Minibinder swaps against a Blautia OmpR/PhoB-type domain-containing protein

Target sequence, from the Blautia OmpR/PhoB-type domain-containing protein: MKDRRRCFGKMQMEEKQHLLIRKGREVRIGPYEFEVLFYMLEHIGAVVSREEINEALPSRKRDGGRNVDSHIKNLRRRLDMHDVILSVRSVGYRIDEEKFYRKVTGKDF

Starting binder sequence: MKKQEKIVKKLRKELEKAEEESFPDIALKVRILFRKFEPHLSEEARKKIKKLMRGSSVNREAIEEFLKLFLKEIKELSQ

In silico complex, binder last:
Amino acid sequence: MKDRRRCFGKMQMEEKQHLLIRKGREVRIGPYEFEVLFYMLEHIGAVVSREEINEALPSRKRDGGRNVDSHIKNLRRRLDMHDVILSVRSVGYRIDEEKFYRKVTGKDF
Amino acid sequence: MKKQEKIVKKLRKELEKAEEESFPDIALKVRILFRKFEPHLSEEARKKIKKLMRGSSVNREAIEEFLKLFLKEIKELSQ
Repeated sequence: MKDRRRCFGKMQMEEKQHLLIRKGREVRIGPYEFEVLFYMLEHIGAVVSREEINEALPSRKRDGGRNVDSHIKNLRRRLDMHDVILSVRSVGYRIDEEKFYRKVTGKDF
Repeated sequence: MKKQEKIVKKLRKELEKAEEESFPDIALKVRILFRKFEPHLSEEARKKIKKLMRGSSVNREAIEEFLKLFLKEIKELSQ
């Protein structure tokens, strides 16, 4: 119902439109990549399992987590976030707060 | 400890002026500050603050509660 908007430095996300803007420019990612990113940012700093990420996707695309790795790969590439979106061996993935802040603001906190 | 106290006061001021869409940005800064300060906190304080951080809901009251607890803990360590 309510469109959730979130701003992180020069990055803006609008949930309903799957709109991602960085430095005033739209960044095109797939709708499922957007859902994965939005979920992981809601839980920033925490390790989220492939199963948890998959549960956040629309039910028709849920496949027991097999496509989550591909979505993470695409996010890392499209957003230049290989050093921000981290793998936690045998558990899942997490977004590091400090590295994310640095990436979207260009500043250390 | 005076440096951390200044950072907390700056964040409270920023929150006072902020619109709802900017609350995630402020919460991110608060999380970073907590990570850096966490080794200095008691176990009880850590649990309390981690519980407040678990929610995905980011609102003014939650962020203010975080900052009040940080300031209290910083002052207690500066005795």

Every structure and binding effect described here was computed, not measured.

1. Following Pro24→Phe, Asp25→Lys, Leu28→Asn and Ile32→Arg in the binder's second helix, predicted binding was greatly reduced. In the starting template, Pro24 and Asp25 lay against target Phe8, and Leu28 and Ile32 against target Tyr101 and its neighbours. The mutant could not be placed reliably, perhaps because polar side chains suited that aromatic surface poorly.

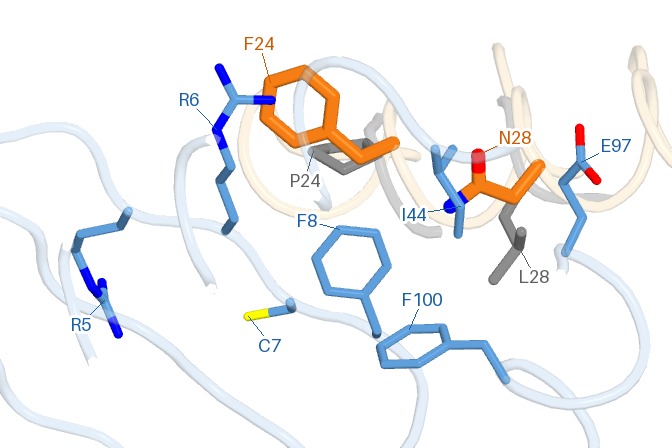
Leu28→Asn and Pro24→Phe overlaid on the template's pose near target Phe8, Glu97 and Phe100, with old side chains gray, new ones orange and target residues blue. In every panel, a dashed line is a polar contact in that particular model; a bond that most other predictions lack is treated as absent in the text.

2. With Ile32→Val, modelled binding deteriorated relative to the template. Valine reached the same target residues, Glu97, Glu98, Tyr101 and Phe109, and binder Leu33 and Lys36 gained packing against Phe109. One carbon shorter, it probably filled the space less completely.

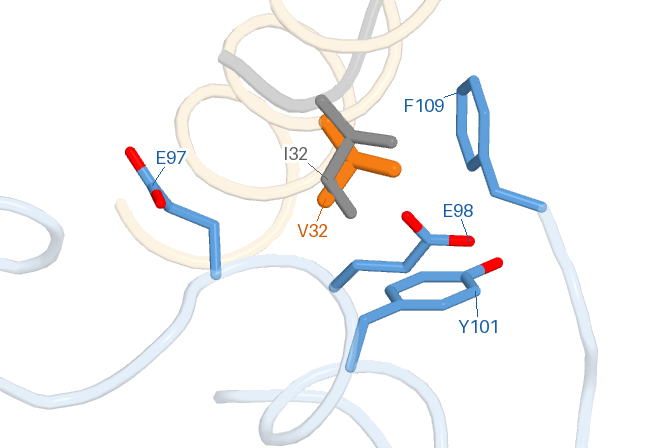
Ile32→Val beside target Glu97, Glu98, Tyr101 and Phe109.

3. The Leu11→Ile, Glu21→Val, Ile32→Phe and Lys36→Thr mutant was expected to bind much more weakly. No credible complex emerged. The swaps removed the charges that paired binder Glu21 with target Arg5 and binder Lys36 with target Glu98, and a ring at 32 may have crowded the interface.

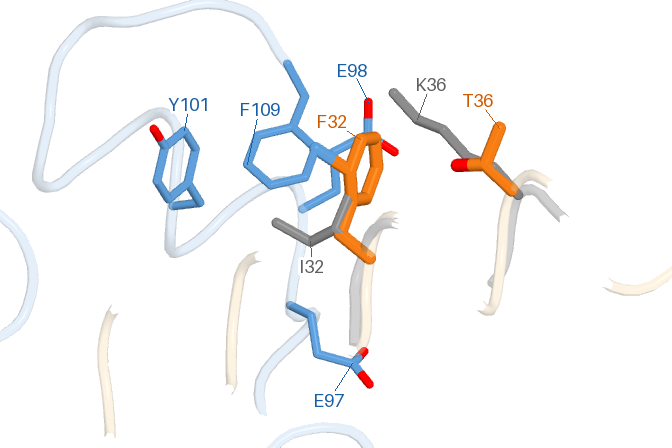
Ile32→Phe and Lys36→Thr beside target Glu98, Tyr101 and Phe109.

4. The set Leu11→Arg, Glu21→Lys, Asp25→Glu and Leu28→Phe fell far short of the template in the prediction. Its placement was uncertain. Lysine at 21 could have repelled target Arg5, and phenylalanine may have been too bulky for Leu28's place against target Phe100 and Tyr101.

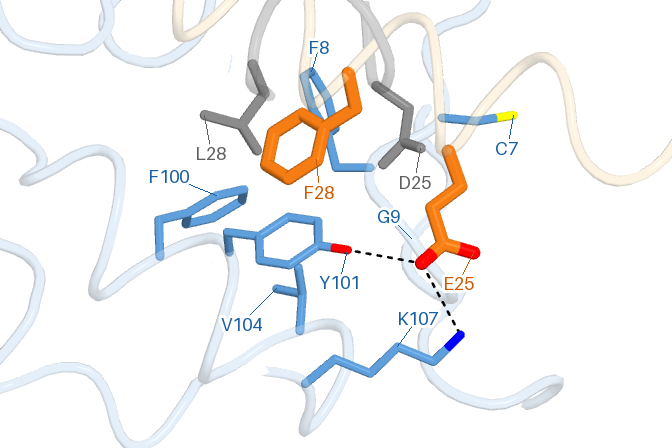
Leu28→Phe and Asp25→Glu near target Phe8, Phe100 and Tyr101.

5. Ser57→Tyr made little difference to predicted binding. The serine, in a binder loop, had no lasting contact, whereas tyrosine lay against target Arg6, Leu41 and Glu42 and hydrogen-bonded to Glu42. Why this brought no gain was unclear, and the swap was not kept.

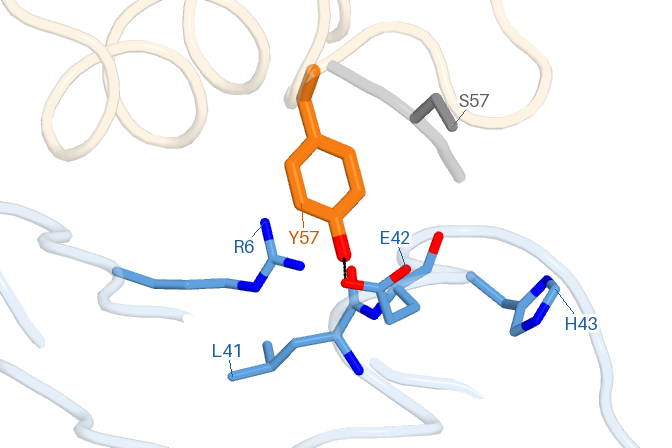
Ser57→Tyr near target Arg6, Leu41 and Glu42, with the old binder overlaid on the new pose.

6. Following Asp25→Met, predicted binding was greatly enhanced. Aspartate had touched target Phe8 and hydrogen-bonded to the backbone of target Cys7 and Gly9. Methionine gave up those bonds but spanned target Phe8 and Tyr101. A flexible, nonpolar chain probably suited the two rings better than a carboxylate, which is costly to shield from water. This mutant became the template.

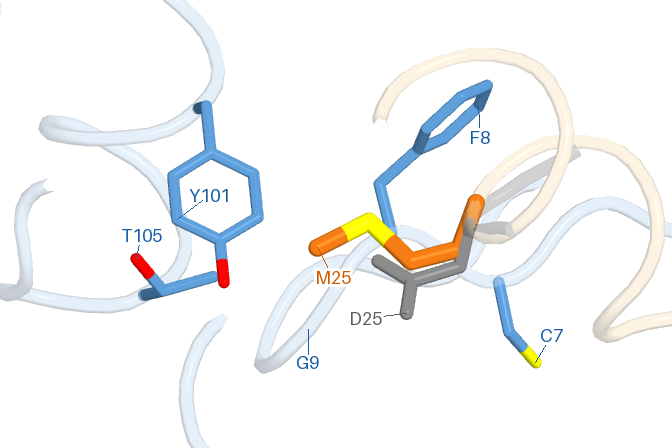
Asp25→Met near target Cys7, Phe8, Gly9 and Tyr101.

7. With Glu20→Asp, Leu28→Gln, Leu33→Ala and Lys36→Glu, modelled binding deteriorated sharply. No dependable arrangement was found. Binder Glu20 and Leu33 had made little or no contact, so the likelier causes were a polar amide at 28 and an acid replacing the salt-bridge partner of target Glu98.

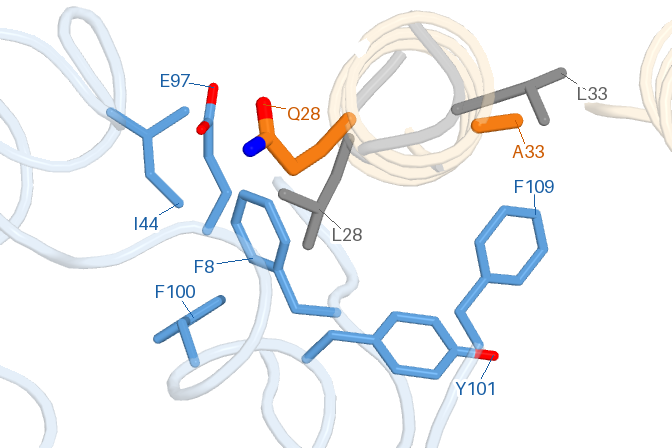
Leu28→Gln and Leu33→Ala overlaid on the template's pose near target Phe100, Tyr101 and Phe109.

8. The Glu21→Asp mutant was expected to bind about as tightly as the template. The shorter acid kept the packing against target Arg5 and Cys7, the salt bridge to Arg5 and the main-chain hydrogen bond to Cys7. Length seemed to matter little, and the template stayed.

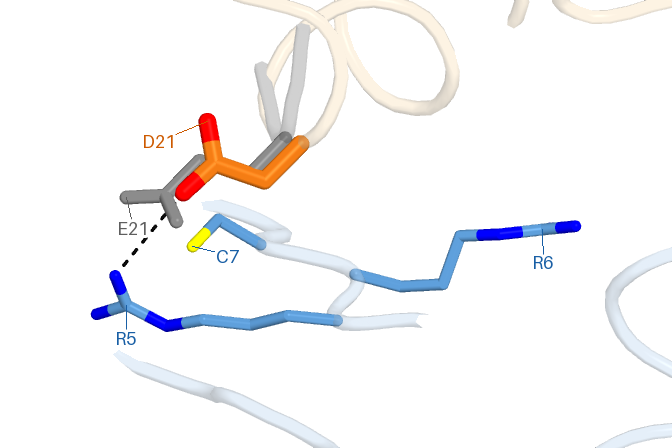
Glu21→Asp beside target Arg5, Arg6 and Cys7.

9. The set Glu21→Ser, Arg35→Asn, Phe37→Thr and Glu38→Lys outperformed the template in the prediction. Binder Ser21 still touched target Arg5 and kept the main-chain bond to target Cys7, but the salt bridges from 21 to Arg5 and from 35 to target Glu97 disappeared. Positions 37 and 38 stayed off the interface. These contacts did not explain the gain, though both bridges appeared dispensable. All four swaps were carried forward.

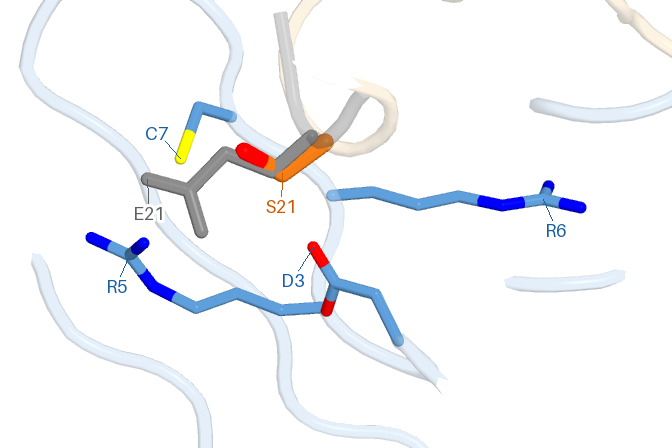
Glu21→Ser beside target Arg5, Arg6 and Cys7.

10. Ser21→Gly, Lys29→Ile, Arg31→Tyr and Leu33→Asn severely impaired predicted binding. The mutant had no trustworthy placement. In the template, Lys29 lay along target Tyr101 and Phe109, while Arg31 paired with target Glu97 and hydrogen-bonded to the backbone of target Ile44. Losing these long, basic side chains may have contributed.

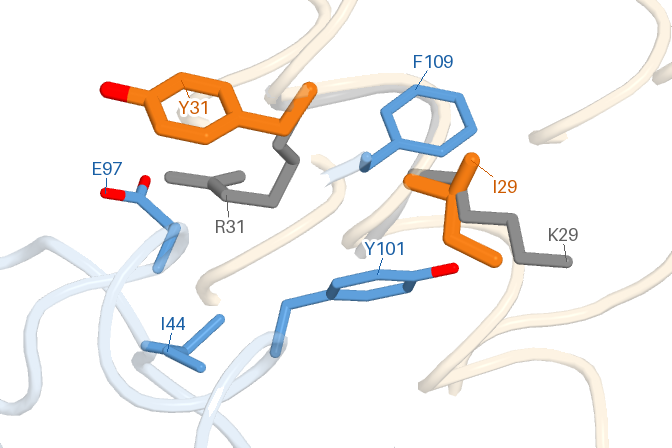
Arg31→Tyr and Lys29→Ile overlaid on the template's pose near target Ile44, Glu97, Tyr101 and Phe109.

11. Following Leu28→Ile, Arg31→Met, Ile32→Phe and Lys36→Leu, predicted binding was greatly reduced. The complex was too uncertain to interpret. Every new side chain was nonpolar, but the swaps reshaped the packing against target Tyr101 and removed two positive charges near target Glu97 and Glu98. Hydrophobicity alone was apparently insufficient.

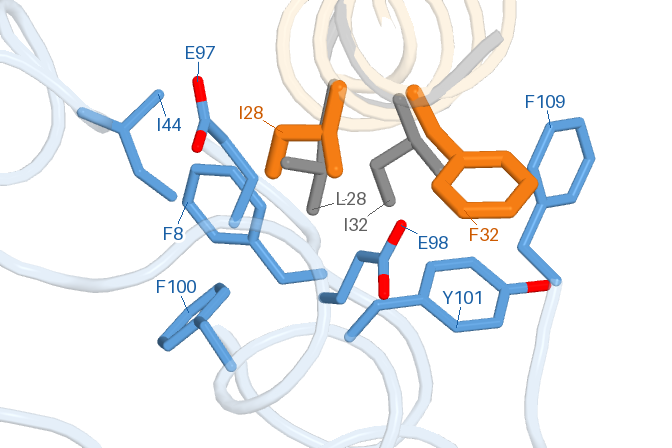
Ile32→Phe and Leu28→Ile overlaid on the template's pose near target Phe100, Tyr101 and Phe109.

12. With Ile7→Leu, Leu28→His, Arg31→Gly and Lys36→His, modelled binding deteriorated steeply. The binding position was unresolved. Histidine put a polar ring where Leu28 had met target Phe100 and Tyr101, while glycine removed the side chain that reached target Glu97 and may have loosened the helix.

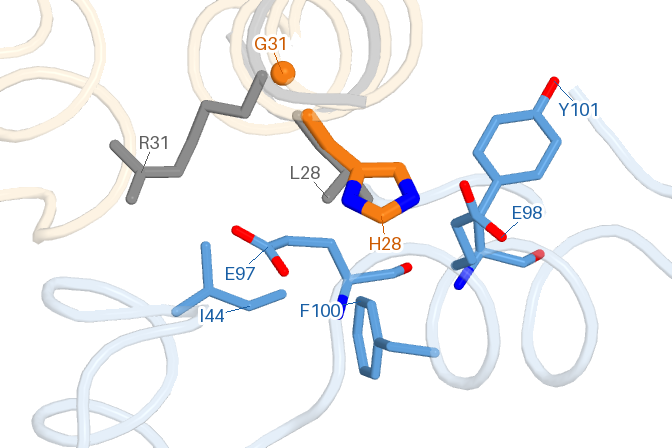
Leu28→His and Arg31→Gly overlaid on the template's pose near target Ile44, Glu97, Phe100 and Tyr101.

13. The Leu28→Arg mutant was expected to bind far more weakly. This swap alone left no convincing complex. Leucine had nestled against target Glu97, Phe100 and Tyr101, and despite the nearby acid, the site seemed to need a snug nonpolar fit that a long, charged chain could not supply.

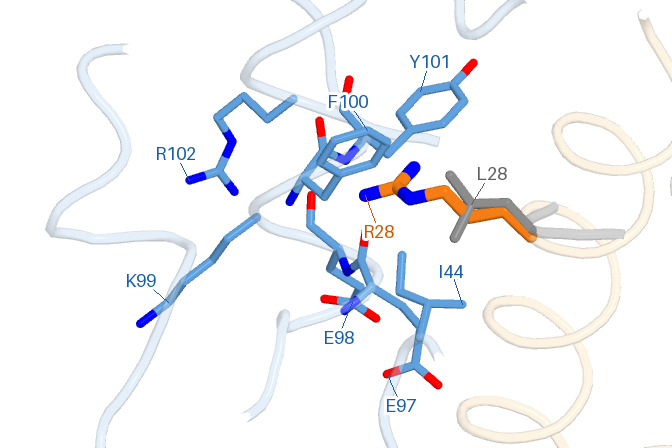
Leu28→Arg overlaid on the template's pose near target Glu97, Phe100 and Tyr101.

14. The set Leu11→Trp, Met25→Tyr, Lys29→Glu and Arg31→Ile badly underperformed the template in the prediction. No reliable structure resulted. A rigid tyrosine may not have fitted where Met25 met target Phe8 and Tyr101, but the simultaneous loss of binder Lys29 and Arg31 left the cause open.

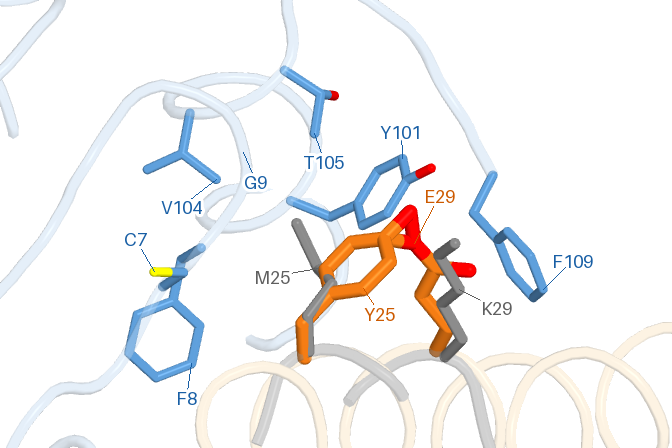
Met25→Tyr and Lys29→Glu overlaid on the template's pose near target Phe8, Tyr101 and Phe109.

15. Leu11→Glu impaired predicted binding. Leucine, in the binder's first helix, had only grazed target Phe109, and glutamate made no lasting contact. Binder Leu33 and Lys36 gained packing against Phe109, but Lys36 lost its hydrogen bond to that residue's backbone. The new charge may have disturbed how the helices met Phe109.

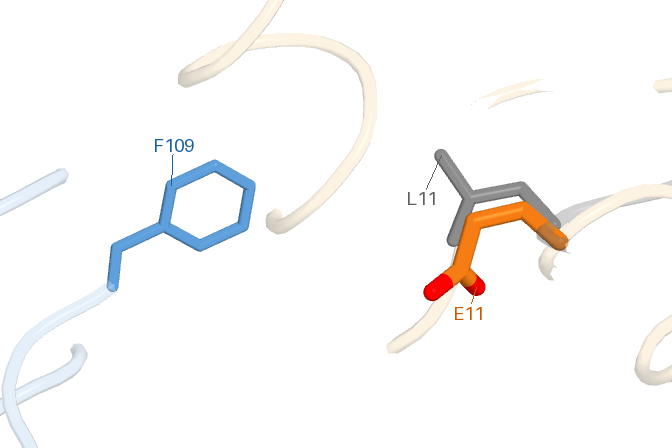
Leu11→Glu near target Phe109.

16. Following Phe23→Leu, Asn35→Lys, Ser56→Met and Ser57→Tyr, predicted binding was enhanced. Binder Tyr57 lay against target Arg6, Phe8, Leu41 and Glu42, and binder Val58 now reached Arg6. Binder Lys35 brushed target Asp96 and Glu97, while Leu23 and Met56 had no sustained target contact. The larger loop contact plausibly helped, but Ser57→Tyr alone had been neutral in an earlier template, so no single swap could be credited. This mutant became the template.

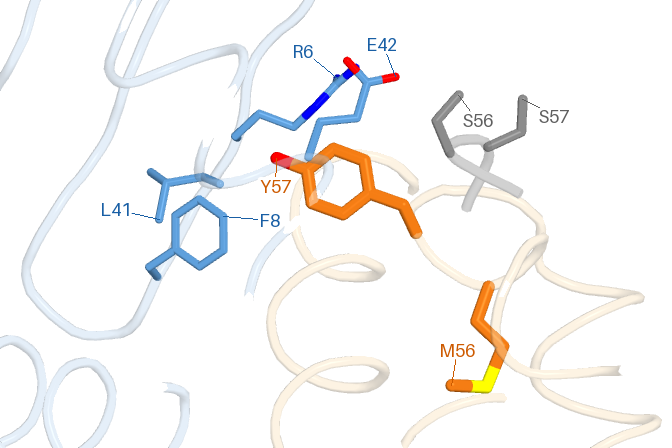
Ser57→Tyr and Ser56→Met near target Arg6, Phe8, Leu41 and Glu42, with the old binder overlaid on the new pose.

17. With Leu28→Ile, Arg31→Glu, Leu33→Gly and Tyr57→Trp, modelled binding deteriorated greatly. Binder Ile28 met target Phe8, Ile44 and Phe100, leaving Glu97 and Tyr101, and binder Glu31 brought a like charge close to Glu97. Binder Ile7 and Leu11 lost target Phe109, and binder Lys36 lost its hydrogen bond there. These changes probably outweighed binder Trp57's added hydrogen bonds to the backbone of target Leu41 and Glu42, and new salt bridges from binder Glu20 and Lys36 to target Arg4 and Glu98.

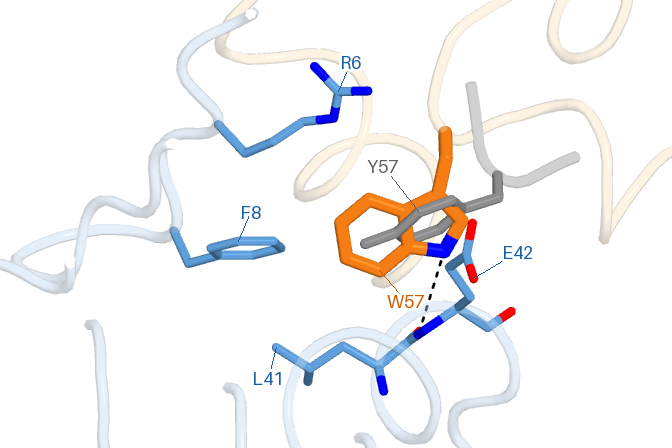
Tyr57→Trp beside target Arg6, Phe8, Leu41 and Glu42.

Mutant 16 was the best design overall, with a confidently modelled interface and predicted binding far better than at the start. It carried Glu21→Ser, Phe23→Leu, Asp25→Met, Arg35→Lys, Phe37→Thr, Glu38→Lys, Ser56→Met and Ser57→Tyr.

Final binder sequence: MKKQEKIVKKLRKELEKAEESSLPMIALKVRILFKKTKPHLSEEARKKIKKLMRGMYVNREAIEEFLKLFLKEIKELSQ

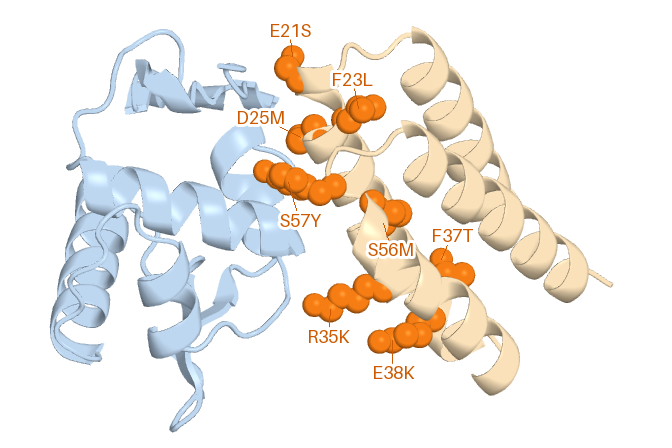
The whole final complex, with the target pale blue, the binder pale orange and side chains differing from the start as orange spheres.

The predictions favored well-fitted nonpolar side chains along the binder's second helix, facing target Phe8, Phe100, Tyr101 and Phe109. Single swaps supported methionine over aspartate at 25, leucine over arginine at 28 and isoleucine over valine at 32. Binder Leu11, with Ile7 beside it on target Phe109, was preferred to an acid.

At the edges, binder position 21 kept its main-chain bond to target Cys7 with serine or either acid, Pro24 covered target Arg6 and Phe8, and Tyr57 reached target Leu41 and Glu42. Every mutant that replaced binder Lys29, Arg31 or Lys36 fared far worse, though always with other swaps, so keeping them basic was the cautious choice. The predictions argued against charge at 25 or 28 and, less firmly, against any replacement of Leu28, bulky rings at 25 or 32, and acids facing target Glu97 and Glu98.